Edits to a minibinder against a gammaproteobacterial lysozyme

The target was a lysozyme from Gammaproteobacteria: MFNEIEFKRKLDAEGIAFIKKHEGFSTTAYKDSAGIYTIGYGSIQIFGRAVRHDDVITEHQAINQMIIDLETFEHAVNEYVYVYLTQKQYTALVSFTYNVGSHAFKTSTLLKKLNQSDYQAAADELLKWVNAGGERIQGLVNRRNDERALFLEDIKE

The starting design was an 85-residue minibinder: MTLLARSGGYERVEVDGVTVAVEKGLFSMTPEDDPDYPEKALESWLEDTPALFVSPDAPPIPRSSPAFRRIRAALRRLLRRLRRR

Computed backbone of the complex, before any changes:
Amino acid sequence: MFNEIEFKRKLDAEGIAFIKKHEGFSTTAYKDSAGIYTIGYGSIQIFGRAVRHDDVITEHQAINQMIIDLETFEHAVNEYVYVYLTQKQYTALVSFTYNVGSHAFKTSTLLKKLNQSDYQAAADELLKWVNAGGERIQGLVNRRNDERALFLEDIKE
Amino acid sequence: MTLLARSGGYERVEVDGVTVAVEKGLFSMTPEDDPDYPEKALESWLEDTPALFVSPDAPPIPRSSPAFRRIRAALRRLLRRLRRR
Repeated sequence: MFNEIEFKRKLDAEGIAFIKKHEGFSTTAYKDSAGIYTIGYGSIQIFGRAVRHDDVITEHQAINQMIIDLETFEHAVNEYVYVYLTQKQYTALVSFTYNVGSHAFKTSTLLKKLNQSDYQAAADELLKWVNAGGERIQGLVNRRNDERALFLEDIKE
Repeated sequence: MTLLARSGGYERVEVDGVTVAVEKGLFSMTPEDDPDYPEKALESWLEDTPALFVSPDAPPIPRSSPAFRRIRAALRRLLRRLRRR
């Protein structure tokens, strides 16, 4: 019997670079605010295991792990978005989902409007996600604006 | 000083004397104009979560256990309190 060939969206090198620029970086392990050992570009796994307090990594190792970590968020966008996405739109959504969480994306008004093919309204929904811990965070404002700009880049031709 | 999470996808909340690891953003991030959003995200995450992590040294608490059900109810109560301010 013939198997179906499945095509799935995937980040390219430019997409990885876009997401990387919005993440902090550490060559040594540290405890985050949740008490979890973290390293690199926000990874909690390294070398196929949980991060340990004395882990030290190179940037190459950090990037490789970030690509692995991003697979979960790529899966979320691939699973929940039913409409066509350009590569840039895909990058913007994965960047957003990585930052806010898969279930935030899954239940967002952004996703609802996107699946109705309202790309402009979906892009505008990004700008609402600028608060953390009850406080407006300038870094989130900047990130949401960059993600929205990327999402809209090819719409007006 | 801000203790911002660089957790790789988790945040910790305390409920009924237990510290529980939850998906990042569930309790800390909100969109500006959807007052029902935090409950929707929590319920969606709970539906998809087979086990709860309460300590690095303890086994996960499976969905089938009475402890899971108690923690789930406590998470719902915490979210309602934070939403009311």

The site took in the target's helical stretch from V100 to T107, its segment from K128 to L140, and a patch around A34, I36 and I44. In the starting complex, binder E23, W45 and D48 gathered around target H103. The binder loop from S28 to E32 ran past target K128, W129 and G133, and binder Y10 rested against target I36 and I44. All structures and changes in binding were computed, not measured in the lab. Each design was made from the best one so far, called the parent, and compared with it.

The first design carried A41E, in the binder's first helix, and was predicted to bind far less strongly than the parent. The alanine had grazed target H103 and T107, whereas the glutamate variant could not be placed reliably on the target. A long, charged side chain probably did not fit so near that helix. The edit was dropped.

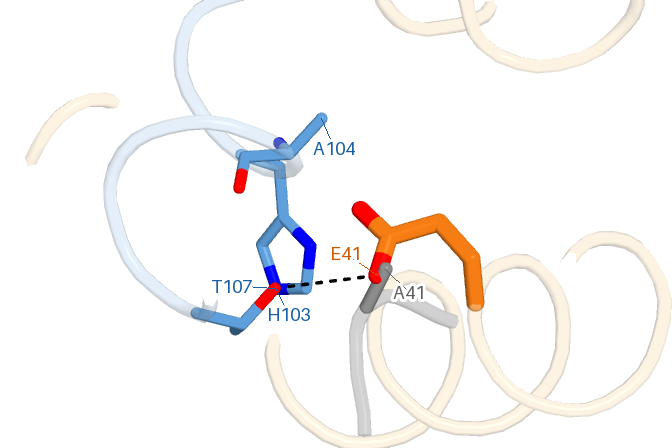
A41E is shown with the old side chain in gray, the new one in orange, and target H103, A104 and T107 in blue. Each close-up shows one of several predicted models, with close polar atoms joined by dashes; the text counts only contacts that most of the models share.

In the presence of E23R, in the binder's second strand, predicted binding was greatly diminished. The glutamate had touched target G101 and H103 and hydrogen-bonded to the H103 side chain and the backbone of target S102 and H103. Arginine gave no trustworthy complex, plausibly because a longer hydrogen-bond donor could not stand in for an acceptor. The parent was retained.

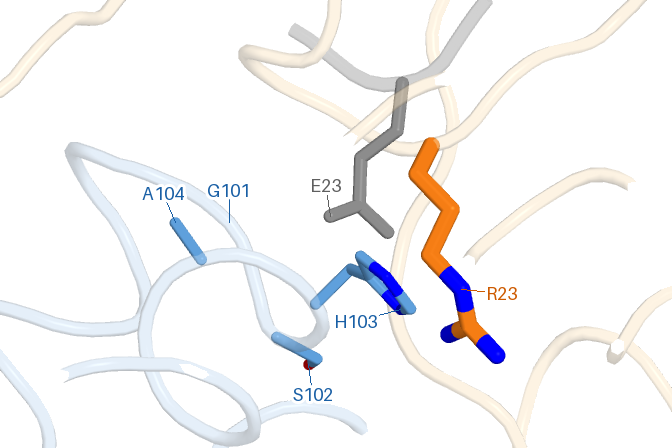
E23R is shown beside target G101, S102, H103 and A104.

Under W45Y, in the binder's first helix, modelled affinity hardly moved. Tyrosine lay against target H103 as tryptophan had, suggesting that either ring could cover the histidine. Binder L3 lost contact with target S33, and binder K40 with target T107, at no evident cost. W45 stayed.

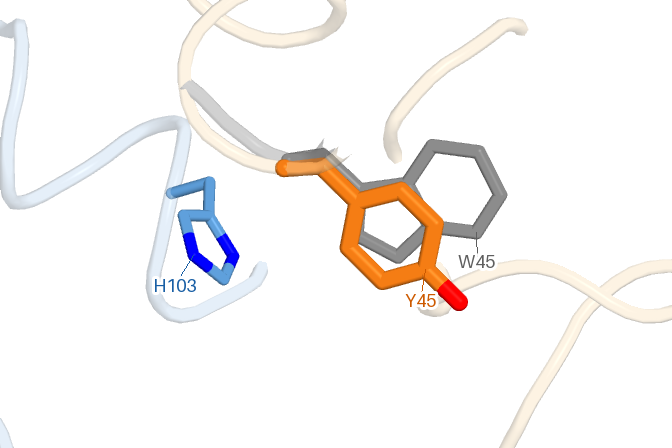
W45Y is shown with target H103.

The binder bearing L4S, in its N-terminal loop, was predicted to outperform the parent. Leucine had made no steady target contact, and serine only brushed target A132. Binder E32 gained a hydrogen bond to target N131, while binder R12 and E23 lost their packing against target A34 and G101, respectively. These small shifts did not clearly explain the gain, though the loop may have benefited from shedding an unused hydrophobic side chain. This design became the parent.

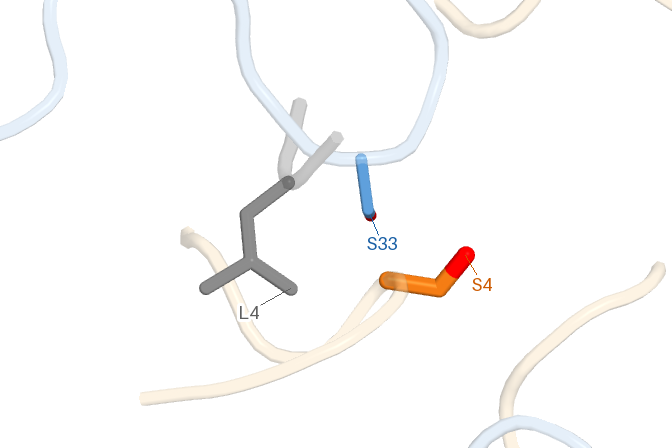
L4S is shown with target S33, the old binder laid onto the new pose.

By the model's reckoning, the E11I variant, edited in the first strand, was a far weaker binder than the parent. The glutamate had no steady target partner, whereas isoleucine reached target I36. Binder P31 and E32 gained contact with target K128 and V130, but E32 lost its hydrogen bond to target N131. The contacts did not account for so large a drop, and E11 was kept.

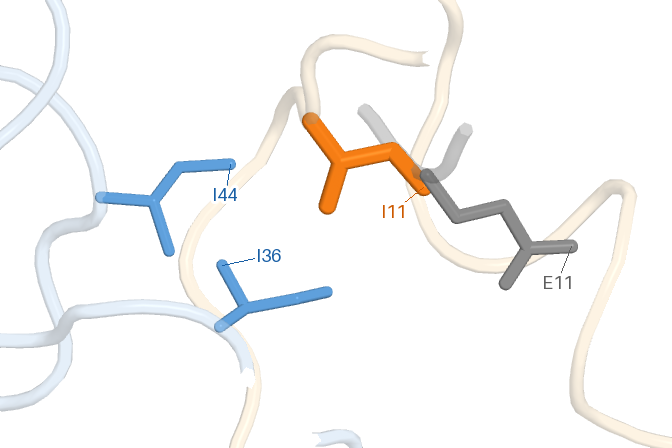
E11I is shown near target I36 and I44.

For predicted binding, T2I in the N-terminal loop together with D48H in the first helix was highly detrimental. Binder T2 had only skimmed target S33, but D48 had hydrogen-bonded to target H103 and formed a salt bridge with target K106. The variant had no dependable placement. Loss of the carboxylate seemed the likelier cause, although neither edit was tried alone. Both were discarded.

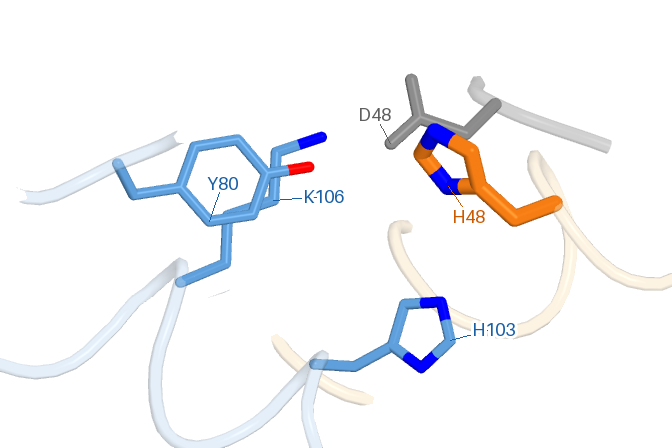
D48H is shown with target Y80, H103 and K106.

The Y37H variant, edited in the first helix, was computed to bind more strongly than the parent. Tyrosine had rested against target A104 and W129. Histidine kept those contacts and added hydrogen bonds to target T107 and the backbone of target A104, so a smaller polar ring apparently suited the polar groups along this helix. Binder T30 and E32 lost their hydrogen bonds to target N131. The new parent carried L4S and Y37H.

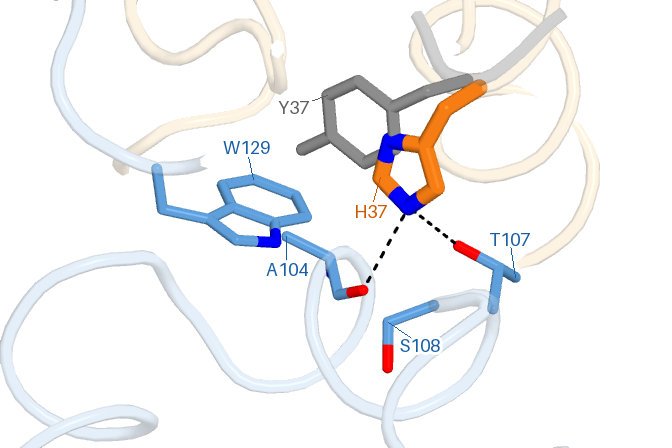
Y37H is shown among target A104, T107, S108 and W129.

With W45F in the first helix, modelled binding appeared diminished. Phenylalanine met target H103 as tryptophan had, and binder S44 now touched it too, so no lost contact explained the result. Since tyrosine had been tolerated, the position may have preferred a larger aromatic side chain or one with a polar group. W45 again stayed.

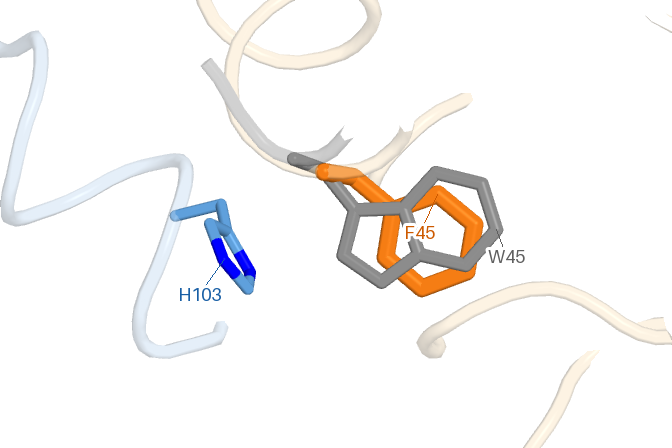
W45F is shown with target H103.

Under L26Y, in the loop after the binder's second strand, predicted affinity moved sharply downward. Leucine had made glancing contact with target H103, while tyrosine found no steady partner. Binder S44 gained contact with target H103, and binder Y10 lost target I44. The bulkier ring may have disturbed the binder's own packing, but the contacts left this uncertain. The edit was not kept.

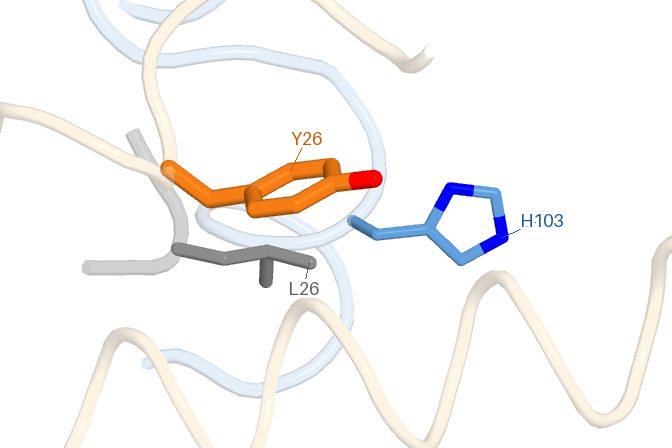
L26Y is shown near target H103.

The design bearing A21W in the second strand and H37E in the first helix outperformed the parent in predicted binding. Where alanine had made no steady contact, W21 hydrogen-bonded to the backbone of target A34. E37 gave up the histidine's contacts with target A104, T107 and W129 and settled against target S108 and T109, hydrogen-bonding to the side chain and backbone of T109. A carboxylate accepts such bonds well, which may have offset the like charge of nearby target E125. Binder T30 regained its backbone bond to target N131, and binder R12 and P31 gained packing with target A34 and K128. Neither edit could be credited alone, and both joined L4S in the parent.

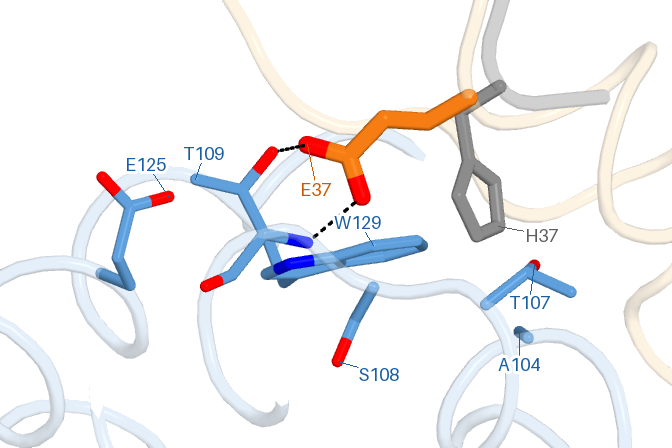
H37E is shown with target A104, T107, S108, T109, E125 and W129.

As modelled, the W21Y variant was about as good a binder as the parent. This strand position traded its hydrogen bond to the backbone of target A34 for contact with target I36. That bond therefore seemed dispensable, or replaceable by nonpolar packing. W21 was retained.

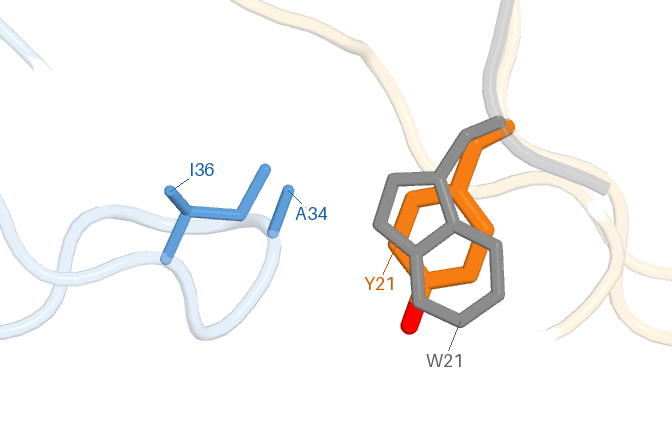
W21Y is shown beside target A34 and I36.

For computed binding, S4A was neutral. In this parent, binder S4 lay against target A50 and used its backbone to hydrogen-bond with target Q45. Alanine did the same, implying that the loop had little need of the serine hydroxyl. The parent was unchanged.

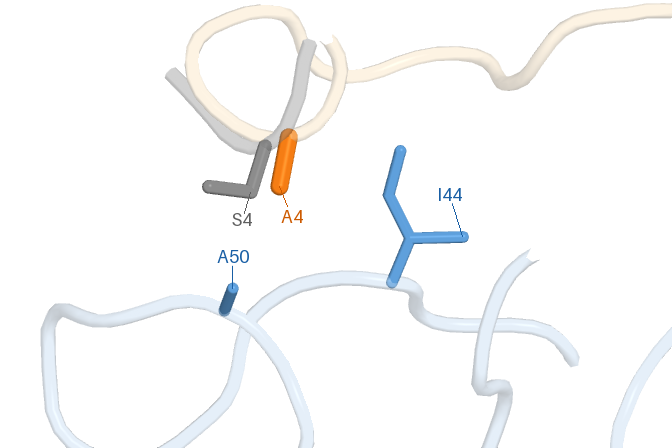
S4A is shown with target I44 and A50.

The K24V variant, edited just after the second strand, was expected to bind less strongly than the parent. Lysine and valine alike only grazed target V100 and G101. Binder W21, E23 and M29 even gained contacts with target I36, G101 and W129, respectively, so the interface offered no clear reason for the decline. K24 was kept.

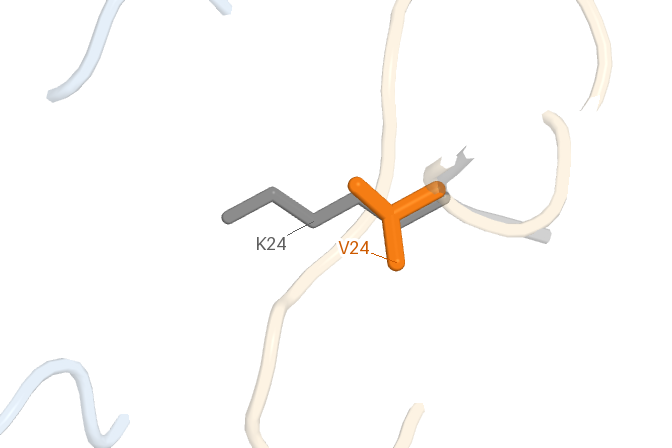
K24V is shown with no target residue close enough to be drawn.

In the presence of S28Q, in the same binder loop, predicted binding was much diminished. Serine had paired backbone to backbone with target G133, whereas glutamine merely brushed target A132 and G133. The binder shifted, pulling its M29 away from target V100 and L140 and breaking the backbone bond between its T30 and target N131. Such a close approach of main chains probably needed a small side chain. The edit was dropped.

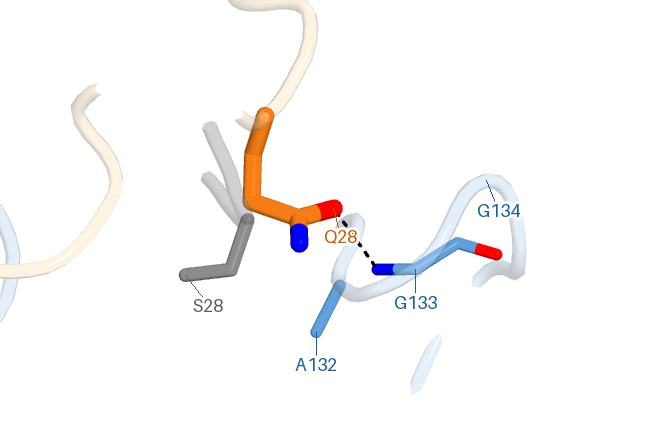
S28Q is shown beside target A132, G133 and G134.

Under E23F in the second strand and T30E in the following loop, modelled affinity fell steeply. Binder E23 had hydrogen-bonded to target H103, and T30 had paired with the backbone of target N131. No reliable complex emerged for the variant. Phenylalanine cannot reproduce the glutamate's hydrogen bonds, and the result echoed E23R, but T30E may also have contributed. Neither was carried forward.

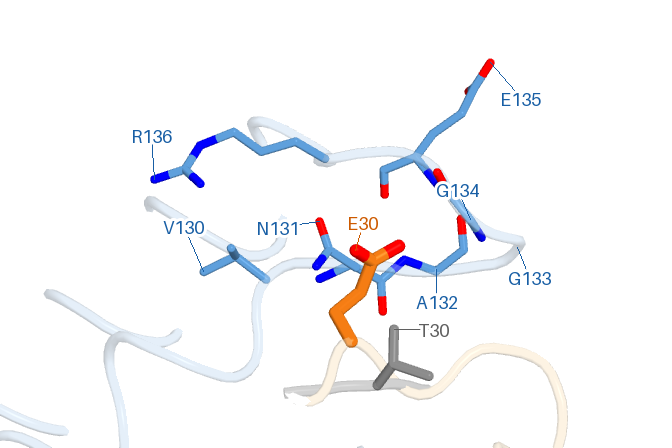
T30E is shown with target V130 through R136, the variant laid onto the parent's pose.

The binder bearing S4Q was predicted to perform like the parent. Glutamine preserved the backbone hydrogen bond to target Q45 and the contact with target A50, and also reached target I36. Serine, alanine and glutamine thus fared alike, consistent with a loop position working mainly through its backbone. S4 stayed.

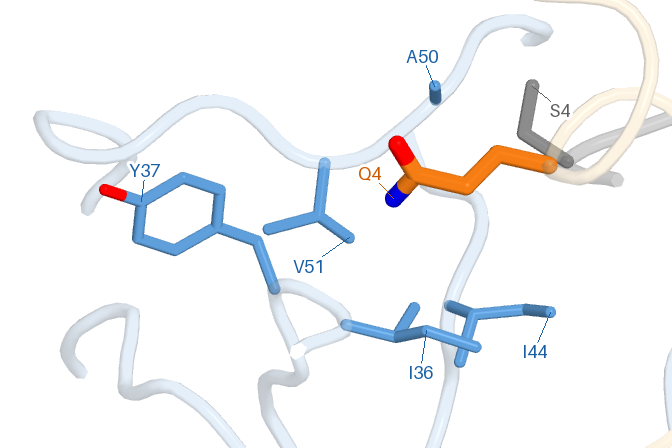
S4Q is shown with target I36, Y37, I44, A50 and V51.

The best design overall differed from the start by L4S, A21W and Y37E. It was predicted to bind far better than the starting design, with a confidently modelled interface.

Its sequence was: MTLSARSGGYERVEVDGVTVWVEKGLFSMTPEDDPDEPEKALESWLEDTPALFVSPDAPPIPRSSPAFRRIRAALRRLLRRLRRR

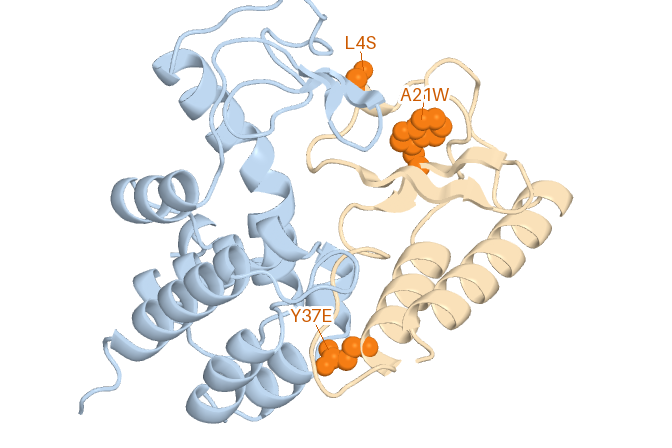
The whole final complex is shown with the target in pale blue, the binder in pale orange, and the side chains that differ from the start as orange spheres.

The predictions favored a binder that surrounded target H103 with carboxylates at positions 23 and 48, the latter also pairing with target K106, and with tryptophan or tyrosine at 45. A small alanine at binder position 41 fitted beside target A104 and T107. They also favored a binder loop in which S28, T30 and E32 paired with the target backbone, M29 covered hydrophobic target V100 and L140, and E32 formed a salt bridge with target R136. At binder position 37, histidine was preferred to tyrosine, and the best combination was a glutamate bonded to target T109 together with tryptophan or tyrosine at 21. Binder Y10 supplied an aromatic face for target I36 and I44, while position 4 accepted serine, alanine or glutamine.

The predictions disfavored long polar side chains in place of binder S28 or A41, leucine at 4, phenylalanine at 45, and every design that removed the acid at 23 or 48. They also went against E11I, K24V and L26Y, so binder positions with little target contact were not necessarily free to change.